# Substitutions in an antibody Fv against a DUF3717 domain-containing protein

The antibody covered a largely helical surface of its target, a DUF3717 domain-containing protein, where nonpolar side chains lay among charged and polar ones, bordered by loops.

Target sequence: MSEISIHELEAAINFWRARSPSSGDELVLCKEASALSKPYALMIVQRQHTLSPDRLDGIAKLAWQSYVHLKNSL

Starting Fv: VH: EVQLVQSGAEVKKPGSSVKVSCKASGGTFSNYAISWVRQAPGQGLEWMGAIFPKFGLANYAQKFQGRVTITADESTSTAYMELSSLRSEDTAVYYCARGTFFPFLLVYWGQGTLVTVSS VL: NFMLTQPHSVSESPGKTVTISCTRSSGSISSSYVQWYQQRPGSAPTTVIYENNKRPSGVPDRFSGSIDSSSNSASLTISGLKTEDEADYYCQSFDYFFSPAIFGGGTKLTVL

In silico complex, binder last:
Amino acid sequence: MSEISIHELEAAINFWRARSPSSGDELVLCKEASALSKPYALMIVQRQHTLSPDRLDGIAKLAWQSYVHLKNSL
Amino acid sequence: EVQLVQSGAEVKKPGSSVKVSCKASGGTFSNYAISWVRQAPGQGLEWMGAIFPKFGLANYAQKFQGRVTITADESTSTAYMELSSLRSEDTAVYYCARGTFFPFLLVYWGQGTLVTVSS
Amino acid sequence: NFMLTQPHSVSESPGKTVTISCTRSSGSISSSYVQWYQQRPGSAPTTVIYENNKRPSGVPDRFSGSIDSSSNSASLTISGLKTEDEADYYCQSFDYFFSPAIFGGGTKLTVL
């Protein structure tokens, strides 16, 4: 898998924000986007221009993998 | 409704430090970056740094590296900016602003805190 | 690092349309989002445009933002000008890693 740029990670976050149904609990609404926000913040603070997909874990890894799969199916 | 309320104006002597607070209400505090922006009299806007409270991660403008410390207290929904070794050119209005999920998109602004540095 | 260049001042009559430009000196204007802030004298800034062309709740639709990759610039357009629109306007963008928030120098809008 190719390295993830900050713009690609941002696109994944926006993809999940657009597809999450609205609810009264902001944390529930943003589960996948919330999980991806940590590697996004770390890239910024640590000045990492790319992120290896293999470095994602837990819900963040699943959110990324599902995004790539669903994006390609459209 | 998101509101950012800052601490009151301060008068400081050169060489001292100032710590400005920014209390957020409405919405989720920890999920959004808080930026600090200053404006000297008659001048434009200047970004100083930001904090991601959820992660405890701060980022600073190079100009202020070593003089500025930005912190957050999630239990009180309050961010702080401390600027040390004050000089007369640090006289400015200091604003906090909340980003969206994208930390550099400032949507909600505090009312500003005037810091005057004079002998 | 890059700079954002705005005209120092613009003026126009009530009811007319004004466009304020914001030109990026290096790198592409499209590589990051552009915001626009309105600041009335003695007041804190408020956001009128974020993410290039989106309006926060409460901002009238006569405010619009656009990006032009060919001139490497962003524009704020205000139609149906009102006297209450008289303010300073700042564009802002960023480089994720080196310049997390870069402001233009500001444009004073006068509504005659």
């Amino acid at each position: 898998m190719s390295e993830i740029s900050i713009h690609e990670l941002e696109a994944a976050i926006n993809f999940w924000r657009a597809r999450s149904p609205s609810s009264g609990d902001e944390l529930v609404l943003c589960k996948e986007a919330s999980a991806l926000s940590k590697p996004y913040a770390l890239m910024i603070v640590q000045r990492q221009h790319t992120l290896s997909p293999d470095r994602l874990d837990g819900i963040a890894k699943l959110a990324w993998q599902s995004y790539v799969h669903l994006k390609n199916s459209l | 409704e998101v509101q950012l309320v800052q601490s009151g104006a301060e008068v400081k002597k050169p060489g001292s430090s100032v710590k400005v607070s920014c209390k957020a209400s409405g919405g989720t505090f920890s999920n959004y970056a808080i930026s600090w922006v200053r404006q000297a009299p008659g001048q434009g806007l200047e970004w100083m740094g930001a904090i991601f409270p959820k992660f405890g991660l701060a980022n600073y403008a190079q100009k202020f590296q070593g003089r500025v410390t930005i912190t957050a207290d999630e239990s009180t929904s309050t961010a702080y900016m401390e600027l040390s070794s004050l000089r007369s050119e640090d006289t400015a209005v200091y604003y906090c602003a909340r980003g969206t999920f994208f930390p550099f998109l400032l949507v909600y602004w505090g009312q500003g805190t005037l810091v005057t540095v004079s002998s | 690092n890059f700079m954002l260049t705005q005209p120092h001042s613009v003026s126009e009559s009530p009811g007319k349309t004004v466009t304020i430009s914001c030109t990026r000196s290096s790198g592409s204007i499209s590589s990051s989002y552009v915001q626009w802030y309105q600041q009335r004298p003695g007041s804190a800034p408020t956001t009128v445009i974020y993410e290039n062309n989106k309006r926060p709740s409460g901002v009238p639709d006569r405010f619009s933002g656009s990006i032009d990759s060919s001139s490497n610039s962003a524009s704020l357009t205000i139609s149906g000008l009102k006297t209450e629109d008289e303010a300073d306007y700042y564009c802002q963008s960023f480089d994720y890693f080196f310049s997390p928030a870069i402001f233009g120098g500001g444009t004073k809008l006068t509504v005659l």

All structures and binding outcomes here were predicted, and none was measured. Antibody residues are marked heavy or light and numbered sequentially along each chain; unmarked residues belong to the target.

At the start, heavy CDR-H2 covered the helix around Ala41 and Val45, CDR-H3 reached Ile13, Tyr40 and Ile44, and the light chain met Ile6, His7 and Glu10. Each mutant was compared with the parent sequence, meaning the best design up to that point.

## Arginine in place of heavy Thr28

Arginine here was predicted to be a neutral change. Neither side chain made a lasting target contact from this CDR-H1 position, and threonine stayed.

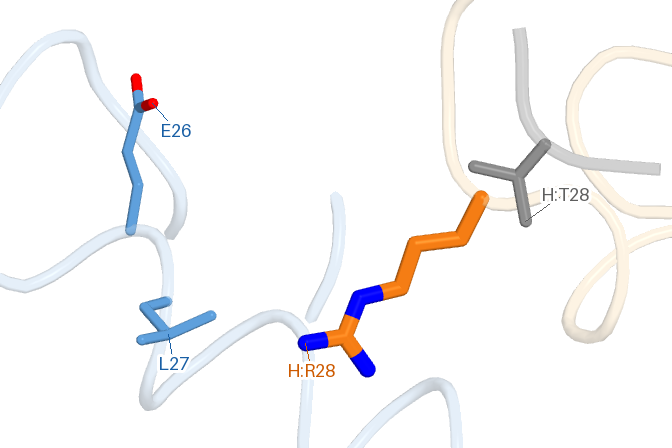
Arginine (orange) in place of heavy Thr28 (gray), with target Glu26 and Leu27 (blue). Dashes in these pictures mark polar contacts in a single prediction; the text goes by what most predictions agree on, which may be fewer bonds.

## Tryptophan in place of heavy Phe101

With tryptophan, predicted affinity improved on the parent sequence. In CDR-H3, phenylalanine had rested against Ile13 and Ser37. The larger ring kept Ile13 and reached Arg17, Leu29 and Tyr40, while heavy Arg98 gained a salt bridge to Glu26. Broader coverage plausibly helped, and the substitution was carried forward.

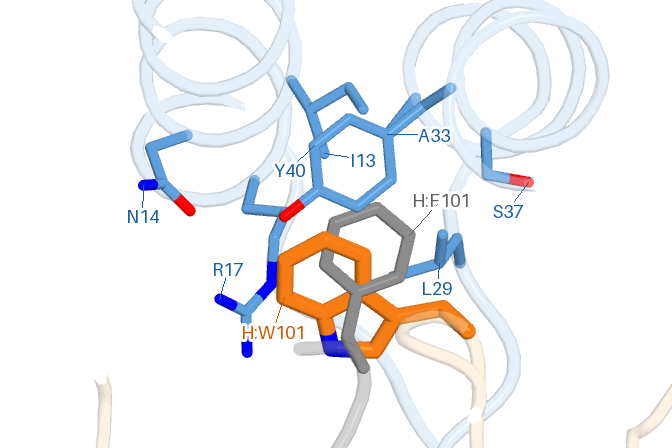
Tryptophan in place of heavy Phe101, with Ile13, Arg17, Leu29 and Tyr40.

## Histidine, tryptophan and glutamate in place of heavy Tyr32, heavy Phe102 and light Tyr96

These substitutions were predicted to make a looser binder and were dropped. In CDR-L3, light Tyr96 had contacted Ile6, His7 and Ile44 and hydrogen-bonded to Glu10. Glutamate only grazed Ile6 and His7 and would be a poor partner for acidic Glu10. The heavy substitutions changed little locally, though their effects were not isolated.

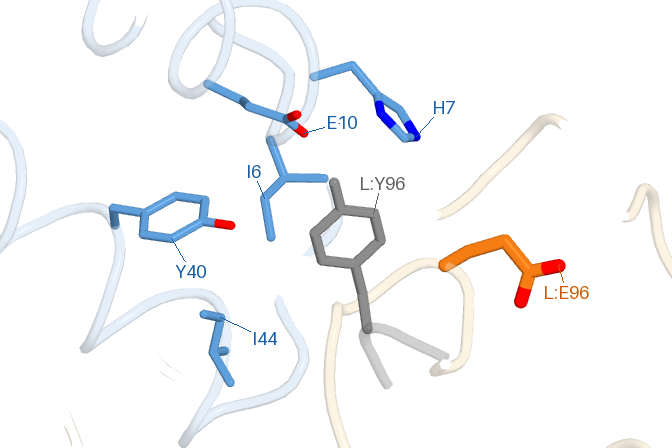
Glutamate in place of light Tyr96, with Ile6, His7 and Glu10.

## Tyrosine in place of heavy Trp101

If tested, the tyrosine mutant would be expected to trail the parent sequence. It hydrogen-bonded to Arg17 but exchanged Ile13, Leu29 and Tyr40 for Leu27 and Ser37. The polar bond apparently did not repay the lost packing, so tryptophan stayed.

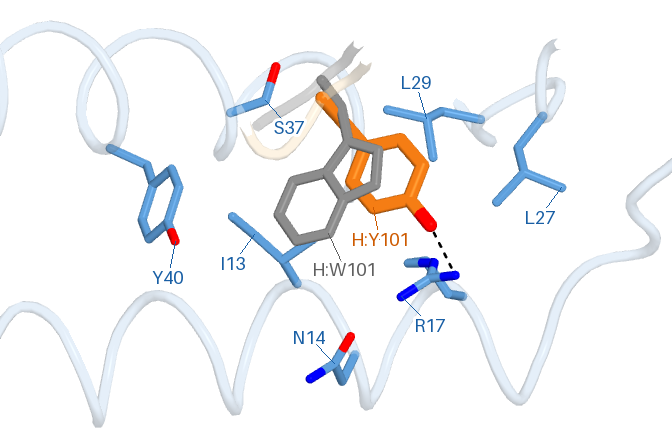
Tyrosine in place of heavy Trp101, with Ile13, Arg17 and Tyr40.

## Serine in place of heavy Thr28

Serine amounted to a neutral change in the prediction and was not kept. In this parent, threonine had a backbone hydrogen bond to Glu26. The mutant lacked it, suggesting that the bond mattered little.

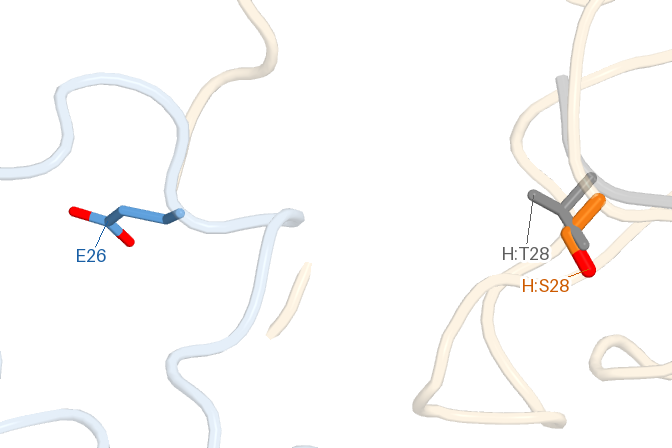
Serine in place of heavy Thr28, with Glu26.

## Isoleucine in place of light Tyr96

With isoleucine, computed affinity declined from the parent sequence. The shorter, nonpolar side chain retained Ile44 but lost Ile6, His7 and the hydrogen bond to Glu10. Both reach and polarity may have mattered, and tyrosine stayed.

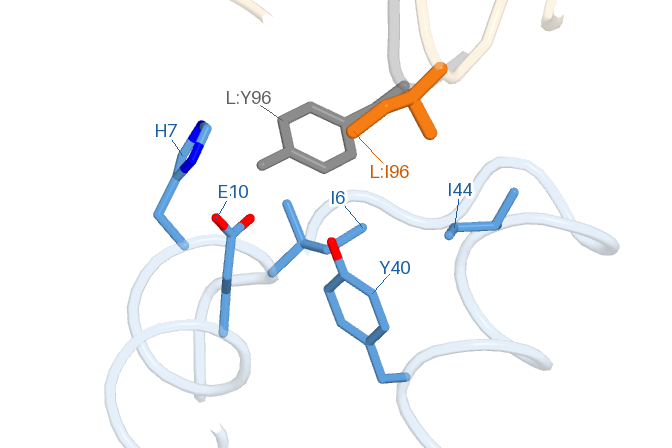
Isoleucine in place of light Tyr96, with Ile6, Glu10 and Ile44.

## Histidine in place of heavy Tyr32

Histidine alone made the modelled binding neither tighter nor looser and was set aside. The CDR-H1 tyrosine had only brushed Glu26, and histidine found no stable partner. The salt bridge to Glu26 passed from heavy Arg98 to light Lys54, perhaps an even trade.

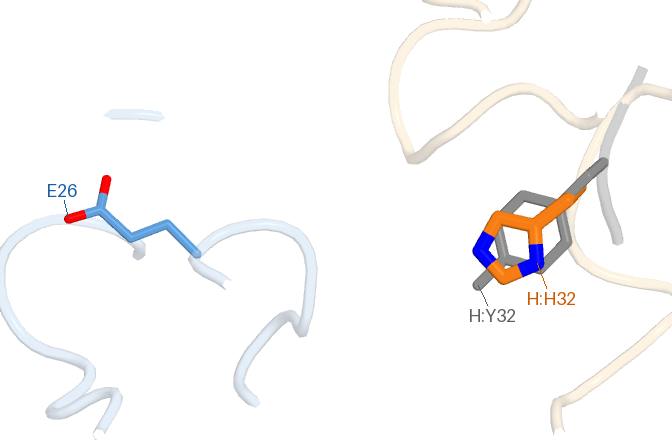
Histidine in place of heavy Tyr32, with Glu26.

## Phenylalanine in place of light Tyr96

In a test, the phenylalanine mutant would be expected to fall far behind the parent sequence. The ring kept Ile6, His7 and Ile44 and added Tyr40, but without a hydroxyl it could not bond to Glu10. The heavy Arg98 salt bridge also disappeared. The hydroxyl therefore seemed important, and tyrosine stayed, although the local contacts did not explain why phenylalanine fared worse than isoleucine.

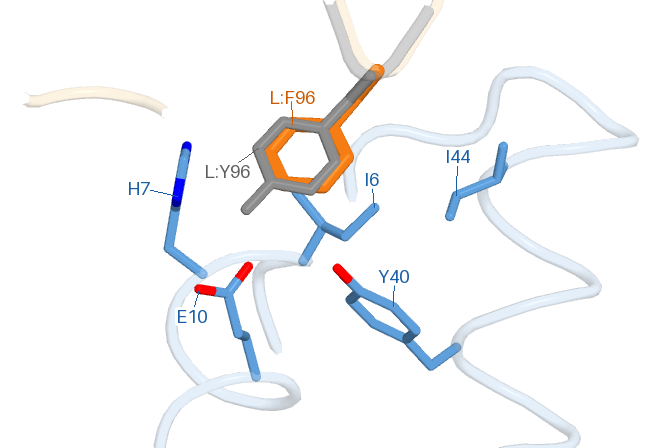
Phenylalanine in place of light Tyr96, with His7, Glu10 and Tyr40.

## Histidine, phenylalanine and asparagine in place of heavy Tyr32, Trp101 and Phe102

Together, these substitutions were a predicted improvement. Heavy Asn102 preserved its predecessor's contact with Tyr40 and added hydrogen bonds to Glu10 and Tyr40, as an amide that both donates and accepts can do. Heavy His32 settled against Leu27 and bonded to its backbone. Heavy Phe101 kept the tryptophan's partners and added Glu10.

Better polar pairing was a plausible cause, but no single substitution could take the credit. All three entered the parent sequence.

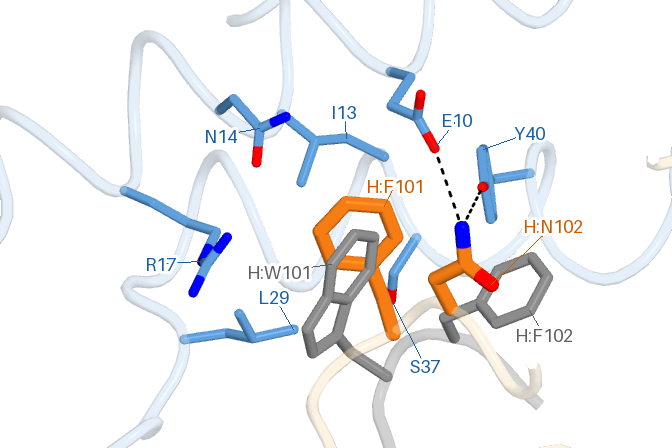
Phenylalanine and asparagine in place of heavy Trp101 and Phe102, with Glu10, Ile13 and Tyr40.

## Glutamine in place of heavy Asn102 and light Tyr96, glutamate in place of light Tyr33

Predicted affinity fell with this combination, which was discarded. Both glutamines preserved their positions' hydrogen bonds, but light Gln96 lost His7. In CDR-L1, light Tyr33 had lain against Glu10, whereas glutamate only skimmed Asn14. Lost aromatic packing or repulsion from Glu10 may have been responsible.

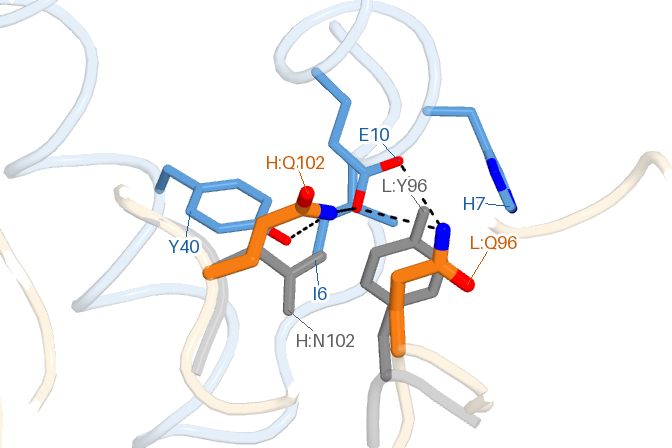
Glutamine in place of light Tyr96 and heavy Asn102, with His7, Glu10 and Tyr40.

## Arginine in place of heavy Lys54

Arginine was predicted to leave binding neither tighter nor looser. Both long, basic side chains hydrogen-bonded to Ser34 from CDR-H2, and lysine stayed.

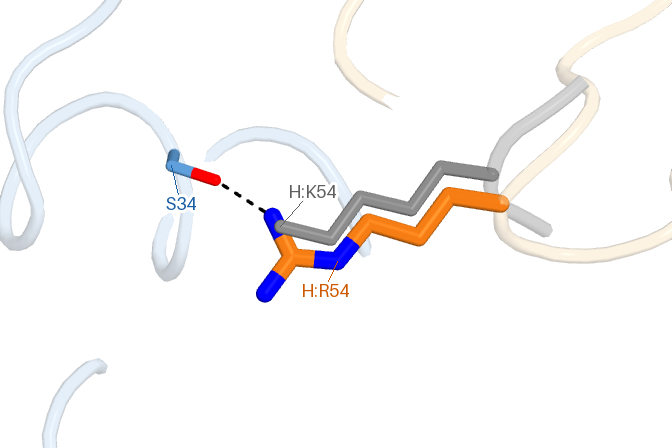
Arginine in place of heavy Lys54, with Ser34.

## Isoleucine in place of heavy Phe101

If tested, the isoleucine mutant would be expected to come out level with the parent sequence. It gave up Glu10, Arg17 and Leu29 but held Ile13 and Tyr40 and added Ser37. An aromatic ring thus seemed dispensable in this parent, though phenylalanine was retained.

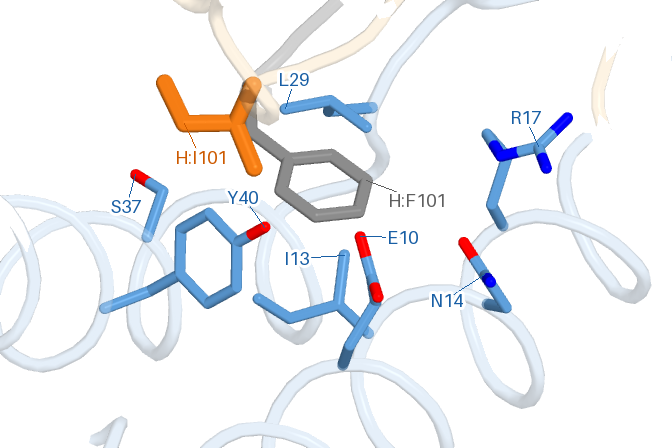
Isoleucine in place of heavy Phe101, with Ile13, Ser37 and Tyr40.

## Leucine in place of heavy Phe101

Leucine was computed to be a neutral change and was not adopted. Like isoleucine, it met Ile13, Ser37 and Tyr40, suggesting that nonpolar contact with Ile13 and Tyr40 mattered more here than exact shape.

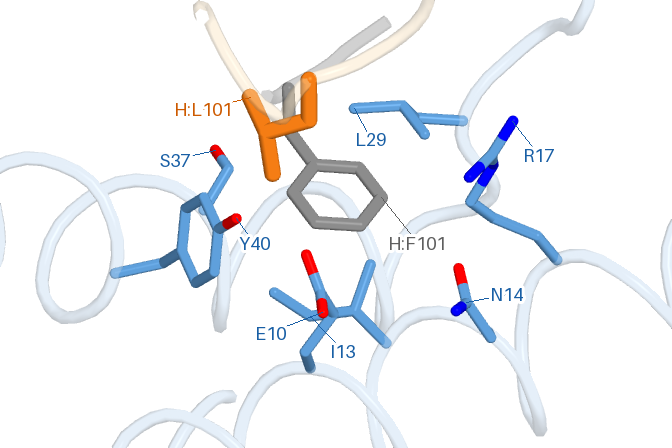
Leucine in place of heavy Phe101, with Ile13, Ser37 and Tyr40.

## Arginine, glycine and tyrosine in place of heavy Lys54, heavy Phe101 and light Phe97

Modelled affinity dropped steeply with this set, and the parent sequence stood. Heavy Gly101, lacking a side chain, lost Ile13 and scarcely reached Leu29 or Tyr40. Light Tyr97 kept His49 but lost the CDR-L3 phenylalanine's contacts with Ile6, Arg47 and Gln48. Heavy Arg54 still bonded to Ser34 and had been neutral alone, so either or both of the others probably caused the decline.

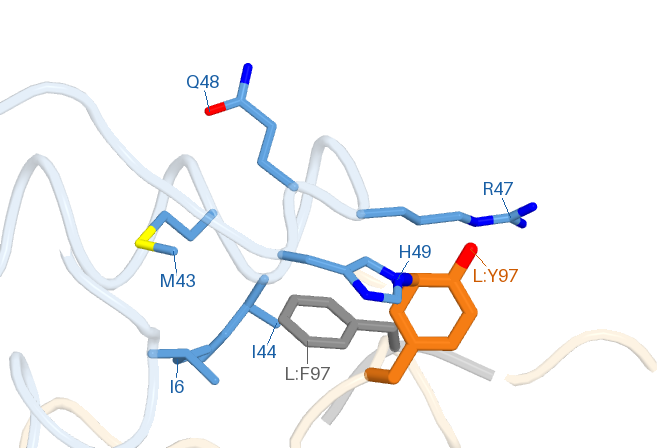
Tyrosine in place of light Phe97, with Ile6, Arg47, Gln48 and His49.

## Aspartate in place of light Ser57

Aspartate made the antibody neither tighter nor looser in the prediction and was not kept. The CDR-L2 serine had hydrogen-bonded to Asp25. Aspartate instead made a backbone hydrogen bond with Glu26 while approaching its negative charge, effects that may have offset one another.

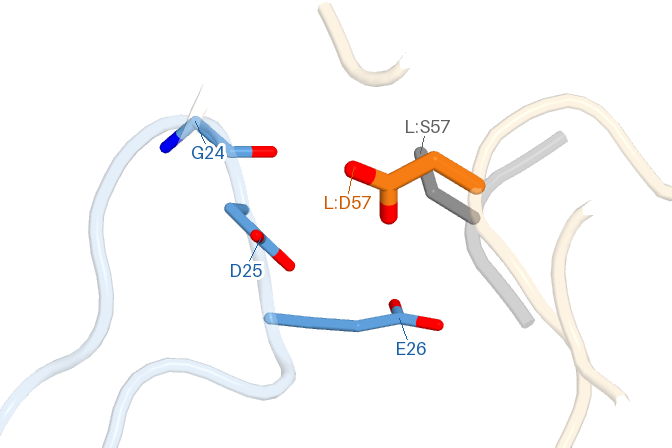
Aspartate in place of light Ser57, with Asp25 and Glu26.

## Tyrosine in place of heavy Phe55

Put to a test, the tyrosine mutant would be expected to match the parent sequence. The CDR-H2 ring still lay against Ser37, Lys38 and Ala41 and gained hydrogen bonds to Ser37 and the Ser34 backbone. These perhaps only replaced bonds to water, and phenylalanine stayed.

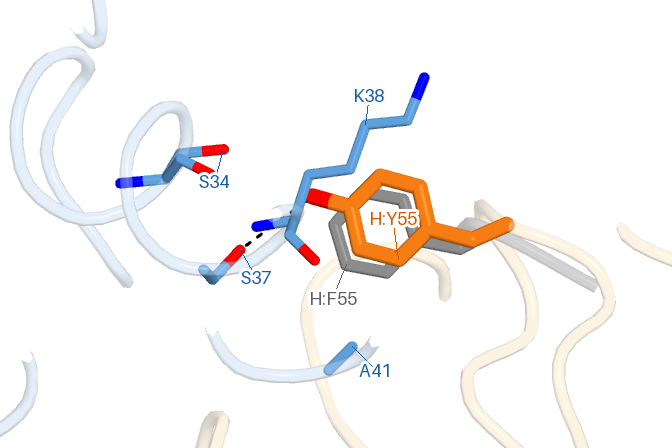
Tyrosine in place of heavy Phe55, with Ser34, Ser37, Lys38 and Ala41.

## Valine, tyrosine and leucine in place of heavy Phe52, Phe55 and Asn102

This combination was a large predicted setback and was rejected. Heavy Val52, smaller than the CDR-H2 ring it replaced, kept Val45 but lost Ala41. Heavy Leu102 could not reproduce the hydrogen bonds to Glu10 and Tyr40, and heavy Tyr55 moved to Leu42. The whole antibody shifted on the target, further obscuring each substitution's share.

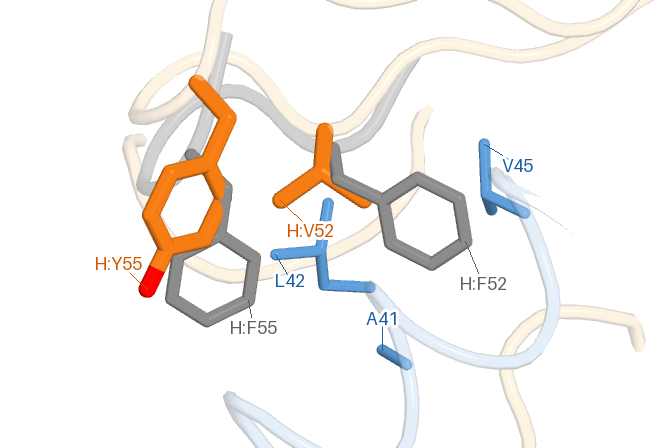
Valine and tyrosine in place of heavy Phe52 and Phe55, with Ala41, Leu42 and Val45 and the old binder overlaid on the new pose.

## The final design and what the target favored

The best design carried histidine in place of heavy Tyr32 and asparagine in place of heavy Phe102, with heavy position 101 back at phenylalanine. It was predicted to bind far better than the start, with moderate confidence in the modelled interface.

Final Fv: VH: EVQLVQSGAEVKKPGSSVKVSCKASGGTFSNHAISWVRQAPGQGLEWMGAIFPKFGLANYAQKFQGRVTITADESTSTAYMELSSLRSEDTAVYYCARGTFNPFLLVYWGQGTLVTVSS VL: NFMLTQPHSVSESPGKTVTISCTRSSGSISSSYVQWYQQRPGSAPTTVIYENNKRPSGVPDRFSGSIDSSSNSASLTISGLKTEDEADYYCQSFDYFFSPAIFGGGTKLTVL

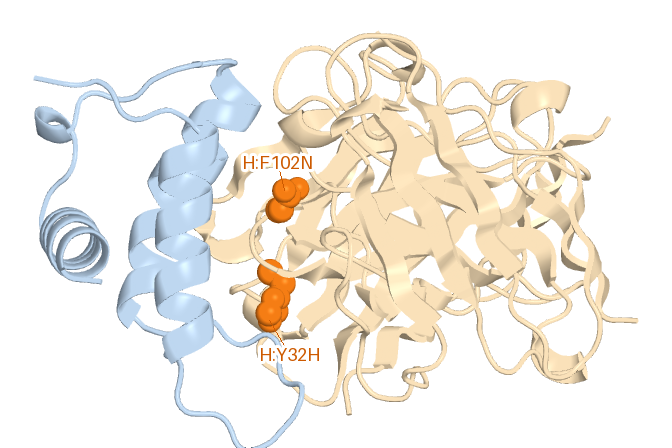
The final complex, with the target pale blue, the antibody pale orange and side chains differing from the start as orange spheres.

The predictions favored hydrogen-bonding partners for Glu10 set among nonpolar contacts. Light position 96 did best with tyrosine, which supplied both a ring and a hydroxyl. Asparagine at heavy 102 linked Glu10 and Tyr40, and histidine at heavy 32 engaged Leu27, although their benefit appeared only within a combination. Heavy 101 suited a sizeable hydrophobic side chain against Ile13 and Tyr40, with phenylalanine, isoleucine and leucine comparable in the final setting. Heavy Phe52 and Phe55 covered the helix around Ala41, and light Phe97 spanned Ile6 and the Arg47 loop.

The predictions argued against removing the light Tyr96 hydroxyl. Less certainly, since these came in combinations, they also disfavored acidic residues near Glu10, glycine at heavy 101, leucine at heavy 102, valine at heavy 52 and tyrosine at light 97. Single substitutions at heavy 28, 54 and 55 and light 57 offered no predicted gain.